# Mutating a nanobody against a DUF4288 domain-containing protein

How does a binder grip a surface where acidic side chains lie beside aromatic rings and methionines? Carboxylates give up their water reluctantly and need polar partners in return, while nonpolar groups call for a close fit. This largely helical site belongs to a DUF4288 domain-containing protein from unclassified Methylococcaceae, and the sequence shown may be a single domain of it.

Target: MVKHSEMLKIDGTYQIISAEAPVQLDNPVCDIDRETARQNALADAREDWGSDYSMVQYVLNKDMDAYDDICAMEKSAVYLEVLNEASSAWYPDFSMVKYSLEKDLEAYKDVQ

Starting nanobody (VHH): QVQLVESGGGLVQAGGSLRLSCAASRSNRRFYLMGWYRQAPGKQRELVADITSDGITNYADSVKGRFTIARDNAKNTAYLQMNSLKPEDTAVYYCNAPVSPNAEAELWGQGTQVTVSS

Here is the predicted structure of the unmutated complex.
Amino acid sequence: MVKHSEMLKIDGTYQIISAEAPVQLDNPVCDIDRETARQNALADAREDWGSDYSMVQYVLNKDMDAYDDICAMEKSAVYLEVLNEASSAWYPDFSMVKYSLEKDLEAYKDVQ
Amino acid sequence: QVQLVESGGGLVQAGGSLRLSCAASRSNRRFYLMGWYRQAPGKQRELVADITSDGITNYADSVKGRFTIARDNAKNTAYLQMNSLKPEDTAVYYCNAPVSPNAEAELWGQGTQVTVSS
């Protein structure tokens, strides 16, 4: 998780590659508290479904189930990288964020 | 409320072409999958083609090589280009989009009639 940007081993030797502090990726989903995330997902569902309150609640419940699943996953460096891309495309549609995250993580595993 | 609206159906001679459109109403929510189903009188509704938001397509065997599905994510619209039409392609064509990847709920359009004469 923590990157040491001062030195890197290349061809059996250590080299100074950057003076910049390590940059850790934020978690664009789980660093936002659940109730705030829920309000964002609710507003999104209302935009699609308006006064169809049953559909609003149905979609919101699916999104919050996905939020919980996303935030229960192991938060590796590749997870954070892929999650940031998925969230940029789909936030606050957590069902789609989860779908995109899982698909791309599986593709990453398949090419290792 | 988000809705799916089909257009482009009609009557065409065998060997002809039609292009169907399915426009989702204005919404910030994109669909991960949009597709076309068809139903001839007395038959079950069957998948014709679908396409993911990433552009991955799937076709029924009966239409491969003749039909092409595409989508315009910015317009939230799916298109079905139907070439080399046969009388057996005669059906009501329905646009479909699941609400989300893990949801059972789906949106259906009202359908558009395609009739292919000999």
């Amino acid at each position: 998780m923590v990157k040491h940007s001062e030195m890197l081993k290349i061809d059996g030797t250590y080299q100074i590659i950057s003076a910049e502090a390590p940059v850790q990726l934020d978690n664009p989903v789980c660093d936002i508290d659940r109730e705030t995330a829920r309000q964002n997902a609710l507003a999104d569902a209302r935009e699609d479904w308006g006064s169809d309150y049953s559909m609003v609640q149905y979609v919101l419940n699916k999104d919050m189930d996905a939020y919980d699943d996303i935030c229960a996953m192991e938060k590796s460096a590749v997870y954070l990288e892929v999650l940031n891309e998925a969230s940029s495309a789909w936030y606050p549609d957590f069902s789609m964020v989860k779908y995109s995250l899982e698909k791309d993580l599986e593709a990453y595993k398949d090419v290792q | 409320q988000v809705q799916l609206v089909e257009s482009g159906g009609g009557l065409v001679q065998a060997g002809g072409s039609l292009r169907l459109s399915c426009a989702a109403s204005r919404s910030n929510r994109r669909f991960y999958l949009m597709g076309w189903y068809r139903q001839a009188p007395g038959k079950q509704r069957e998948l014709v083609a679908d396409i993911t938001s990433d552009g991955i397509t799937n076709y029924a065997d009966s239409v491969k090589g003749r039909f092409t599905i595409a989508r315009d994510n910015a317009k939230n619209t799916a298109y079905l280009q139907m070439n080399s039409l046969k009388p057996e392609d005669t059906a009501v064509y329905y646009c479909n989009a699941p609400v989300s990847p893990n949801a059972e709920a789906e949106l259906w359009g009202q359908g558009t009639q395609v009739t292919v004469s000999s």

Residues are numbered sequentially along each chain, without an antibody numbering scheme. All structures here, and all judgments of whether binding rises, falls or holds, come from computation rather than measurement. Each variant is built on and compared with the reference, the best design so far. Mutations are always in the nanobody, whose binding loops are CDR1, CDR2 and CDR3.

Variant 1. A105→I enlarges a CDR3 residue that rests against the target's Y58 and hydrogen-bonds to it through its backbone. The mutation is predicted to boost binding greatly and becomes part of the reference. I105 packs against the target's W49, M55 and Y58, probably filling a nonpolar space too large for alanine. The pose also shifts, letting the nanobody's R26 form salt bridges with the target's D44 and D48.

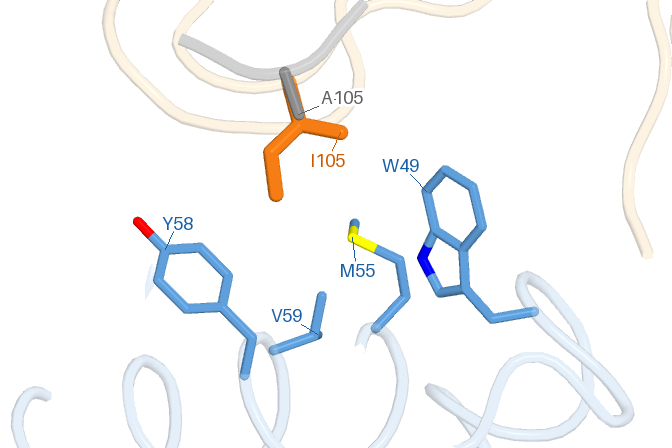
A105→I near the target's W49, M55, Y58 and V59, with the old binder laid onto the new pose (old side chain gray, new orange, target residues blue). These views use one predicted model apiece and draw its polar contacts as dashes; the text goes by what most predictions agree on, which may be fewer bonds.

Variant 2. V99→R places a positive charge in CDR3, where valine only grazes the target's W49 and D93. Predicted binding falls sharply, so the reference stands. R99 forms salt bridges with the target's D44, D48, D63 and D93, while the nanobody's R29 and P101 lose packing against target D48 and S95, respectively. These contacts do not readily explain so large a penalty.

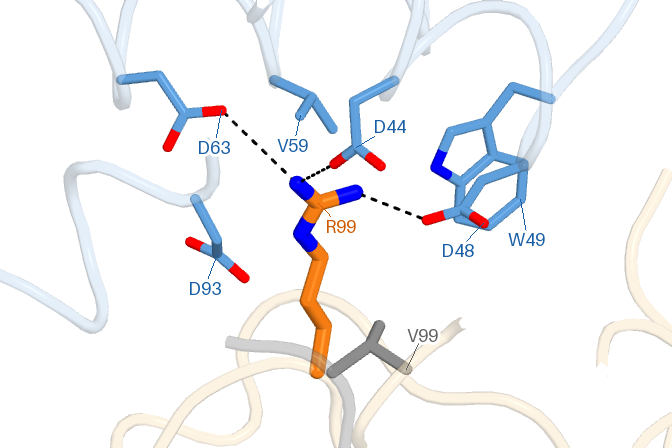
V99→R among the target's D44, D48, D63 and D93.

Variant 3. R26→A trims a CDR1 arginine that pairs with the target's D44 and D48 and lies against E47. This is predicted to diminish binding greatly and is discarded. Alanine merely brushes E47, the pose shifts, and the nanobody's I105 leaves target W49. The lost salt bridges probably helped hold the nanobody in position.

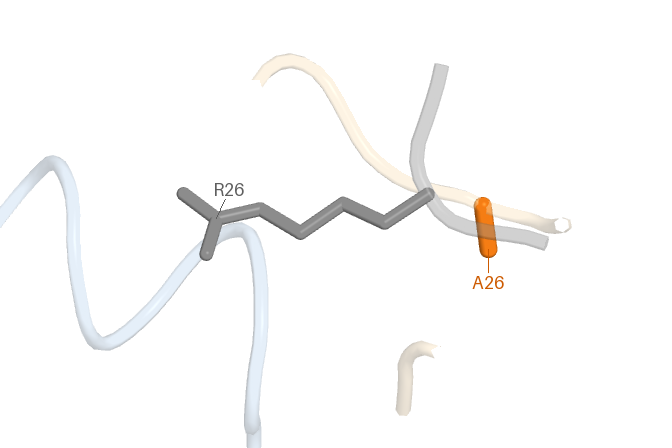
R26→A, with the old binder laid onto the new pose.

Variant 4. R26→K keeps the positive charge at the same position, facing the target's D44, E47 and D48. The prediction is for much weaker binding, and arginine stays. Lysine makes only glancing contact with D48, and the pose moves. Charge alone appears insufficient: arginine's flat guanidinium group can donate hydrogen bonds to neighboring carboxylates in a way lysine's amine may not match.

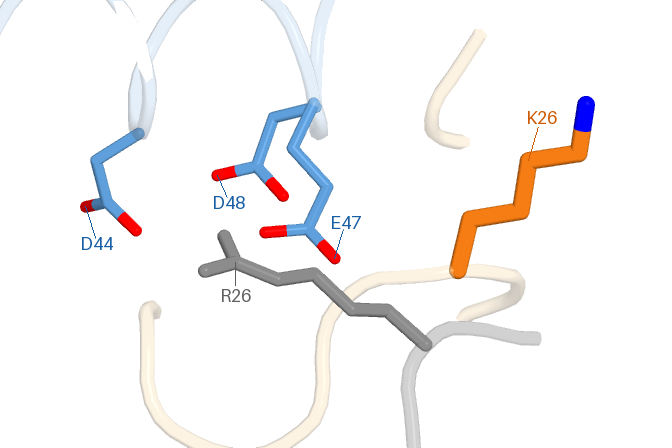
R26→K beside the target's D44, E47 and D48.

Variant 5. P101→V replaces a CDR3 proline nestled against the target's S95, M96 and Y99. Binding is predicted to diminish steeply, leaving the reference unchanged. Valine touches the same residues, so the contacts offer no explanation. Proline's ring restricts backbone rotation, and it may hold the loop in a useful shape.

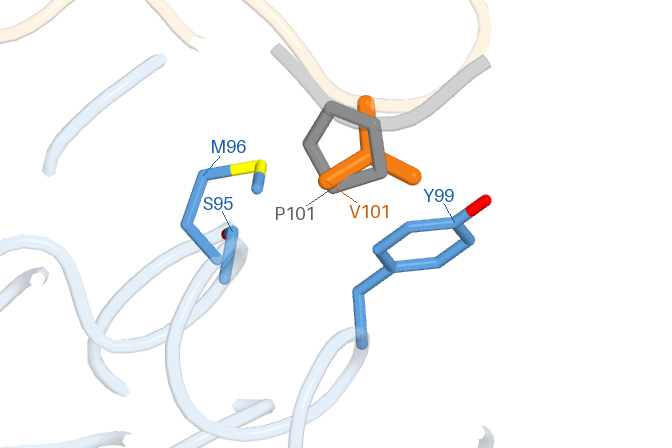
P101→V against the target's S95, M96 and Y99.

Variant 6. R30→F puts an aromatic ring in CDR1, where arginine packs against the target's A89 and W90 and hydrogen-bonds to the A89 backbone. A large loss of binding is predicted, and the mutation is dropped. Phenylalanine keeps only W90, and in the shifted pose the nanobody's I105 loses target W49. The ring cannot donate that hydrogen bond, and its bulk may also be awkward here.

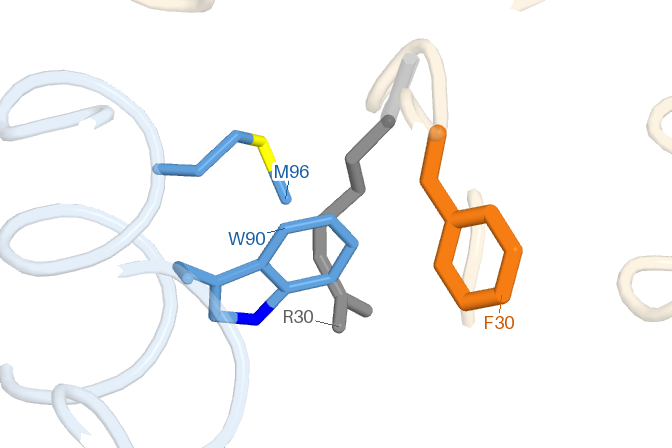
R30→F near the target's W90 and M96, with the old binder laid onto the new pose.

Variant 7. P101→L tries a longer nonpolar side chain in place of the proline touching the target's S95, M96 and Y99. It is predicted to diminish binding substantially, so proline remains. Leucine keeps M96 and Y99 but loses S95. The nanobody's N102 gains hydrogen bonds while its L107 leaves target W49, a rearrangement consistent with proline shaping CDR3.

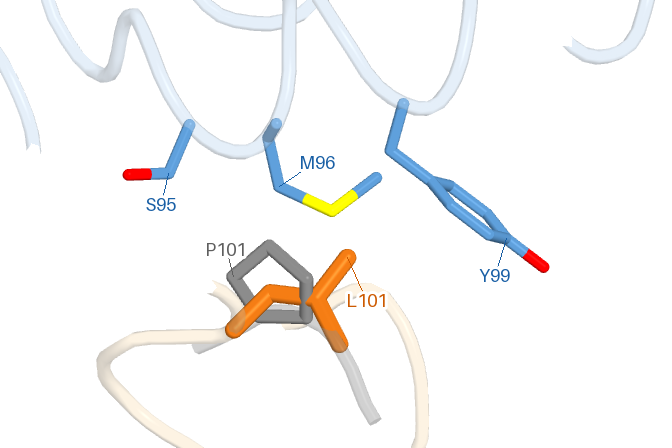
P101→L against the target's S95, M96 and Y99.

Variant 8. R30→V substitutes a small, branched side chain for the arginine contacting the target's A89 and W90. Predicted binding declines, though less than with phenylalanine, and the reference holds. Valine still meets W90 but neither packs against A89 nor bonds to its backbone. In this reference, the A89 contacts seem worth keeping.

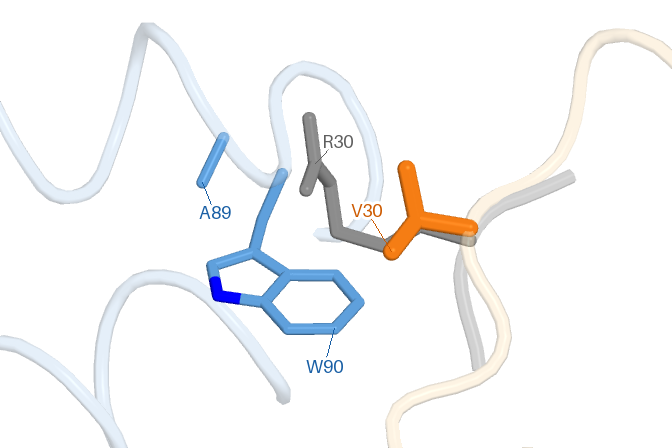
R30→V beside the target's A89 and W90.

Variant 9. Y32→V removes a CDR1 ring that lies against the target's W90 and M96. The variant is predicted to diminish binding and is set aside. Valine reaches only W90, suggesting that tyrosine's length and broad face are useful for covering the methionine.

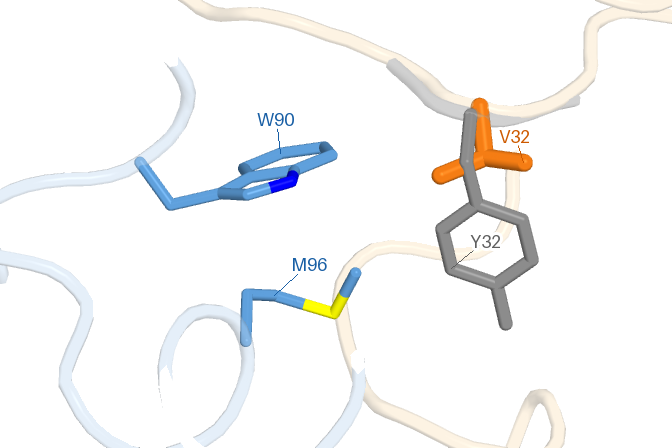
Y32→V near the target's W90 and M96.

Variant 10. S100→T, N102→S and I105→A alter CDR3 together. S100 and N102 graze the target's M96 and Y99, respectively, while I105 packs against W49, M55 and Y58. The set is predicted to diminish binding greatly, and none is kept. T100 meets Y58, S102 has no stable partner, and A105 retains only Y58. Undoing the mutation from variant 1 probably contributes, although the other changes may too.

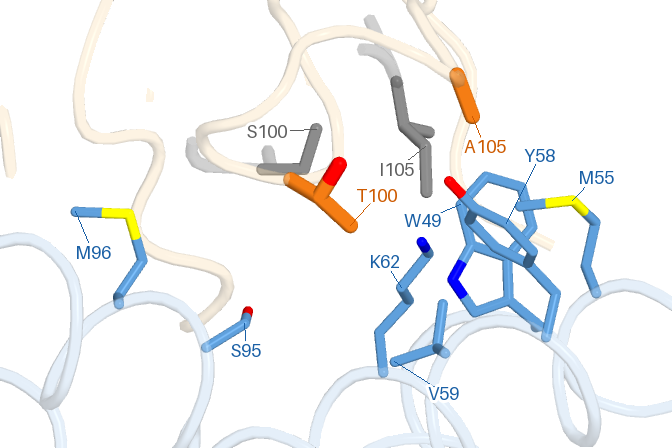
I105→A and S100→T near the target's W49, M55, Y58 and M96.

Variant 11. S100→K introduces a long, positive side chain where serine skims the target's M96. Predicted binding is essentially preserved, and the reference stays as it is. K100 forms salt bridges with the target's D63 and D93 and packs against D93 and S95, but the nanobody's R29 loses its own bridge to D93. The gain may largely amount to exchanging one partner for another.

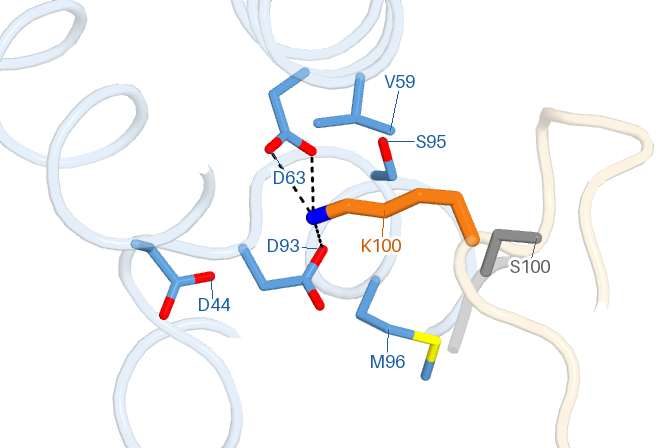
S100→K among the target's D63, D93, S95 and M96.

Variant 12. N28→D and F31→Y in CDR1 accompany P98→K in CDR3. Of the old residues, only F31 makes a contact, lightly touching the target's W90. Together they are predicted to boost binding, and all enter the reference. Y31 packs against and hydrogen-bonds to target D48, while D28 and K98 have no steady target partners. The nanobody's R29 gains a bridge to target D44, and its R30 lets go of target A89. Tyrosine's hydroxyl is a plausible contributor, but no variant isolates it.

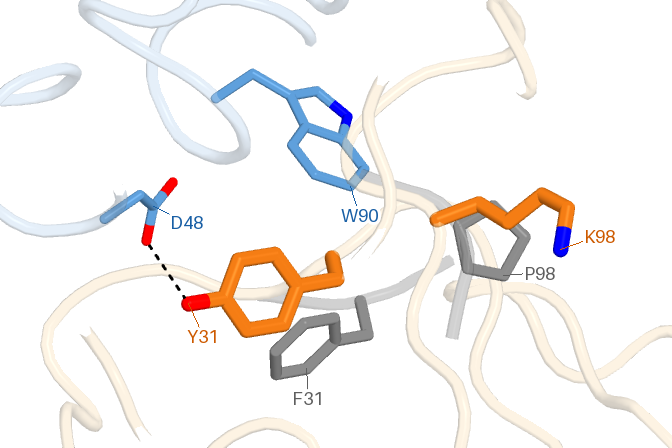
F31→Y and P98→K, with the target's D48 and W90.

Variant 13. S53→I in CDR2 joins P101→L and N102→V in CDR3. S53 touches the target's W90, P101 packs against M96 and Y99, and N102 hydrogen-bonds to Y58. Much weaker binding is predicted, so the set is dropped. I53 keeps W90, L101 and V102 meet only Y99, and the nanobody's N102 and E104 bonds to Y58 disappear. P101→L is a likely contributor, given variant 7, but need not be the only one.

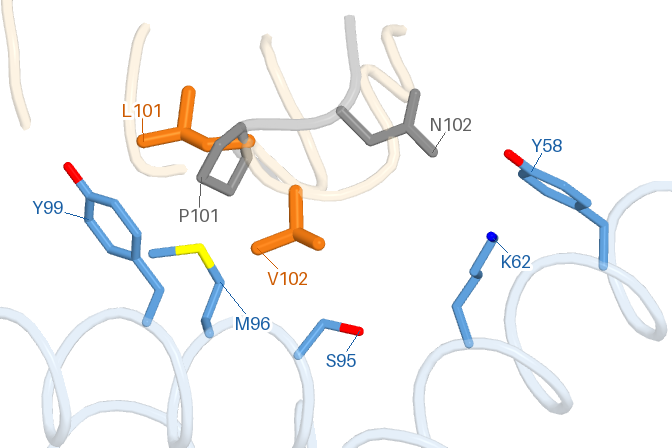
P101→L and N102→V near the target's Y58, M96 and Y99.

Variant 14. R29→S, S53→Y and E104→A span all three loops. R29 forms salt bridges with the target's D44, D48 and D93, S53 touches W90, and E104 hydrogen-bonds to Y58. The combination is predicted to diminish binding severely and is discarded. No reliable bound arrangement emerges, so new contacts cannot be described. Losing the arginine is one possible cause among several.

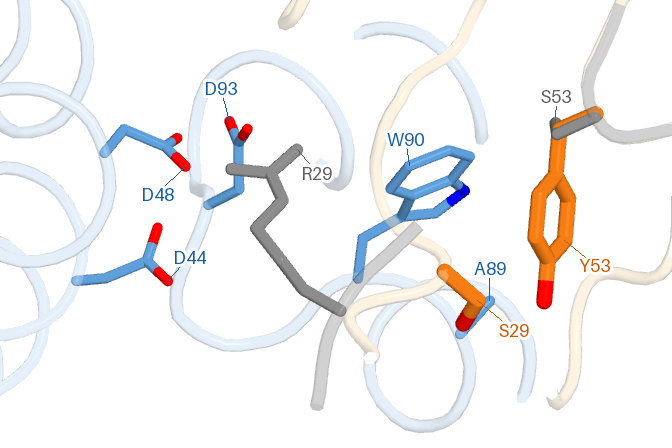
R29→S and S53→Y near the target's D44, D48, W90 and D93, with the variant laid onto the earlier design's pose.

Variant 15. R26→H replaces the arginine that bridges to the target's D44 and D48, packs against E47 and now also bonds to the D44 backbone. Predicted binding drops steeply, and R26 is retained. Histidine, shorter and mostly neutral, only brushes E47, while the nanobody's D28 ends up near that same negative residue. Together with alanine and lysine, this suggests a specific need for arginine.

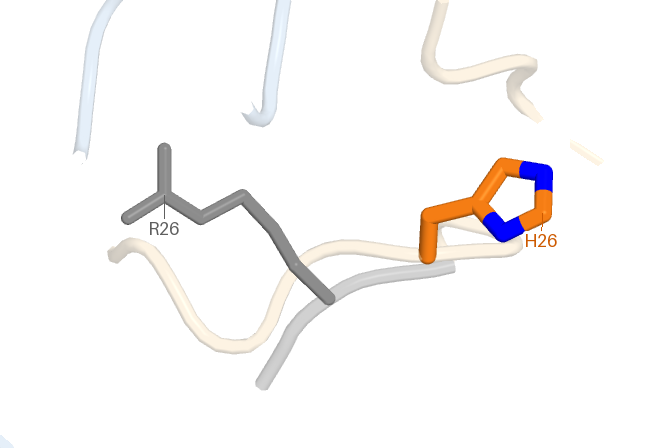
R26→H, with the old binder laid onto the new pose.

Variant 16. V99→R returns, this time in the reference carrying D28, Y31 and K98, where valine lightly touches the target's D48, D93 and M96. Here it is predicted to boost binding and is carried forward. R99 bridges to the target's D44, D48, D63 and D93 as in variant 2, but now also packs against W49. The reversal traces to the mutations from variant 12; perhaps replacing the adjacent P98 lets the loop seat the arginine better.

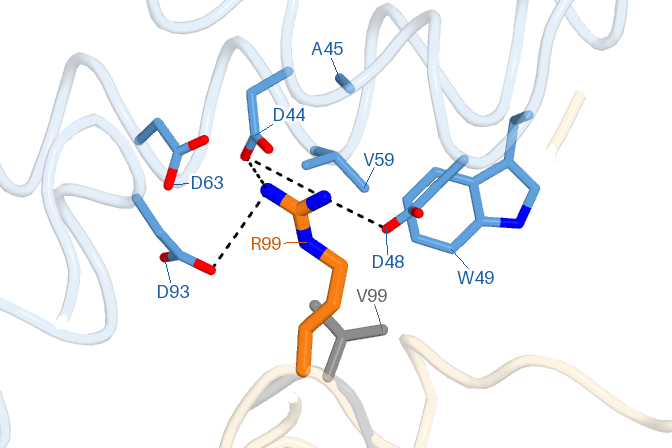
V99→R among the target's D44, D48, W49, D63 and D93.

Variant 17. R29→H, Y32→V and S53→R change residues that contact, respectively, the target's D44 and D93, its M96 and Y99, and its W90. A severe loss of binding is predicted, and the reference holds. The modelled complex is too uncertain to assign contacts. Y32→V was unfavorable alone, and histidine is unlikely to replace R29's salt bridges, but the effects cannot be separated.

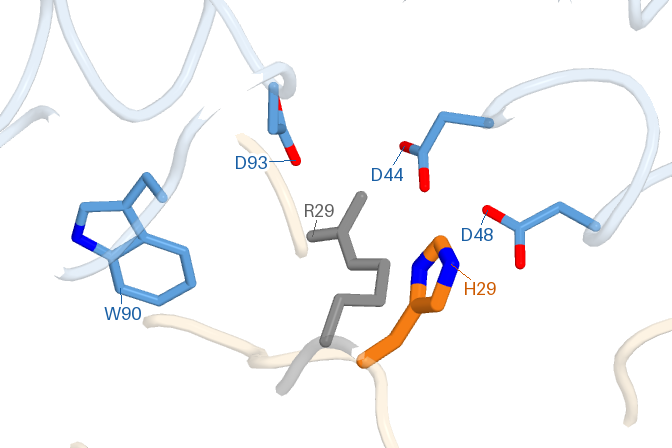
R29→H near the target's D44, D48, W90 and D93.

Variant 18. R30→L exchanges an arginine that now packs only against the target's W90. The mutation is predicted to leave binding about level and is not adopted. Leucine maintains the W90 contact. Unlike in variants 6 and 8, there is no A89 hydrogen bond left to lose, which may explain the tolerance, though leucine could also simply fit better.

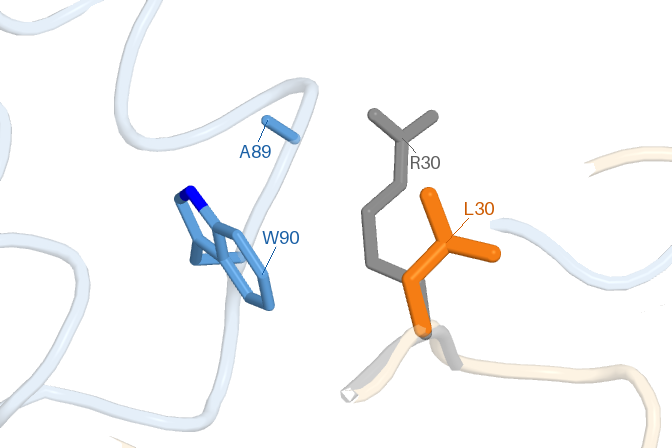
R30→L beside the target's A89 and W90.

Variant 19. R29→P and Y32→H in CDR1 come with N102→F in CDR3. R29 bridges to the target's D44 and D93, Y32 covers M96 and Y99, and N102 grazes Y58 and K62. These mutations are predicted to diminish binding greatly, and none is kept. P29 scarcely reaches D44, H32 packs against W90 and M96, and F102 meets K62. The lost salt bridges may matter, as may proline's constraint on CDR1, but neither is tested alone.

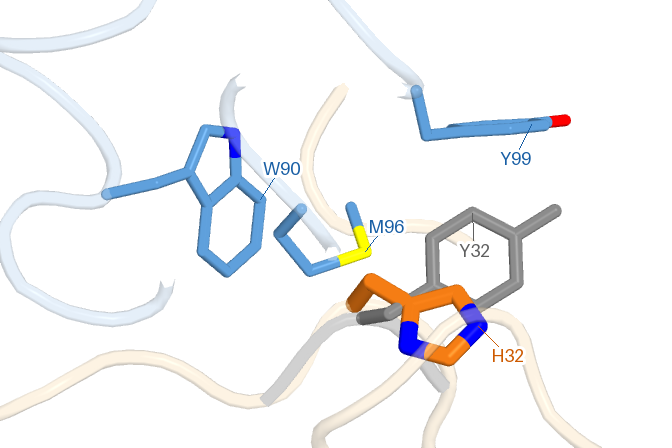
Y32→H near the target's W90, M96 and Y99.

The best design overall is variant 16, carrying N28→D, F31→Y, P98→K, V99→R and A105→I. It is predicted to bind far better than the starting nanobody, with a confidently modelled interface.

Final nanobody: QVQLVESGGGLVQAGGSLRLSCAASRSDRRYYLMGWYRQAPGKQRELVADITSDGITNYADSVKGRFTIARDNAKNTAYLQMNSLKPEDTAVYYCNAKRSPNAEIELWGQGTQVTVSS

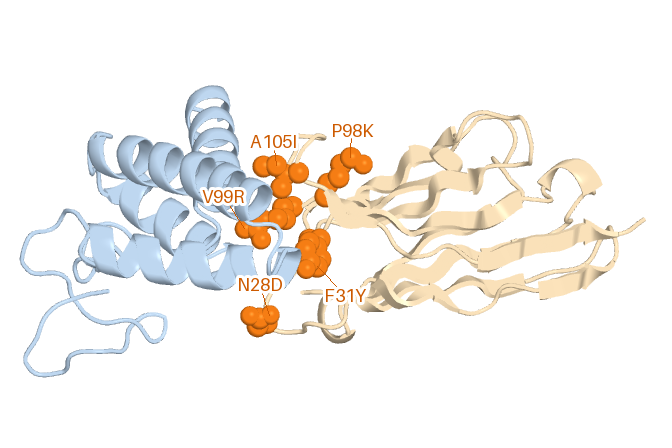
The final complex, with the target pale blue, the binder pale orange and side chains that differ from the start as orange spheres.

For this target, the predictions favor arginines facing the acidic cluster of D44, D48, D63 and D93. The nanobody's R26 has the clearest support, since even lysine cannot stand in for it. R99 helps only alongside D28, Y31 and K98, with Y31 hydrogen-bonding to target D48. R29 looks valuable, although it is only ever replaced together with other residues.

On the nonpolar surfaces, the predictions favor isoleucine at nanobody position 105 against the target's W49, M55, Y58 and V59, tyrosine at 32 over target M96 and Y99, and proline at 101 against target Y99. Position 30, beside target W90, accepts arginine or leucine in the final setting.

They argue against replacing R26 or P101, shrinking Y32 or I105, and putting phenylalanine or valine at position 30 while its arginine bonds to target A89. Extra salt bridges do not guarantee better predicted binding: each new charge has to be judged with the loop and the neighbors around it.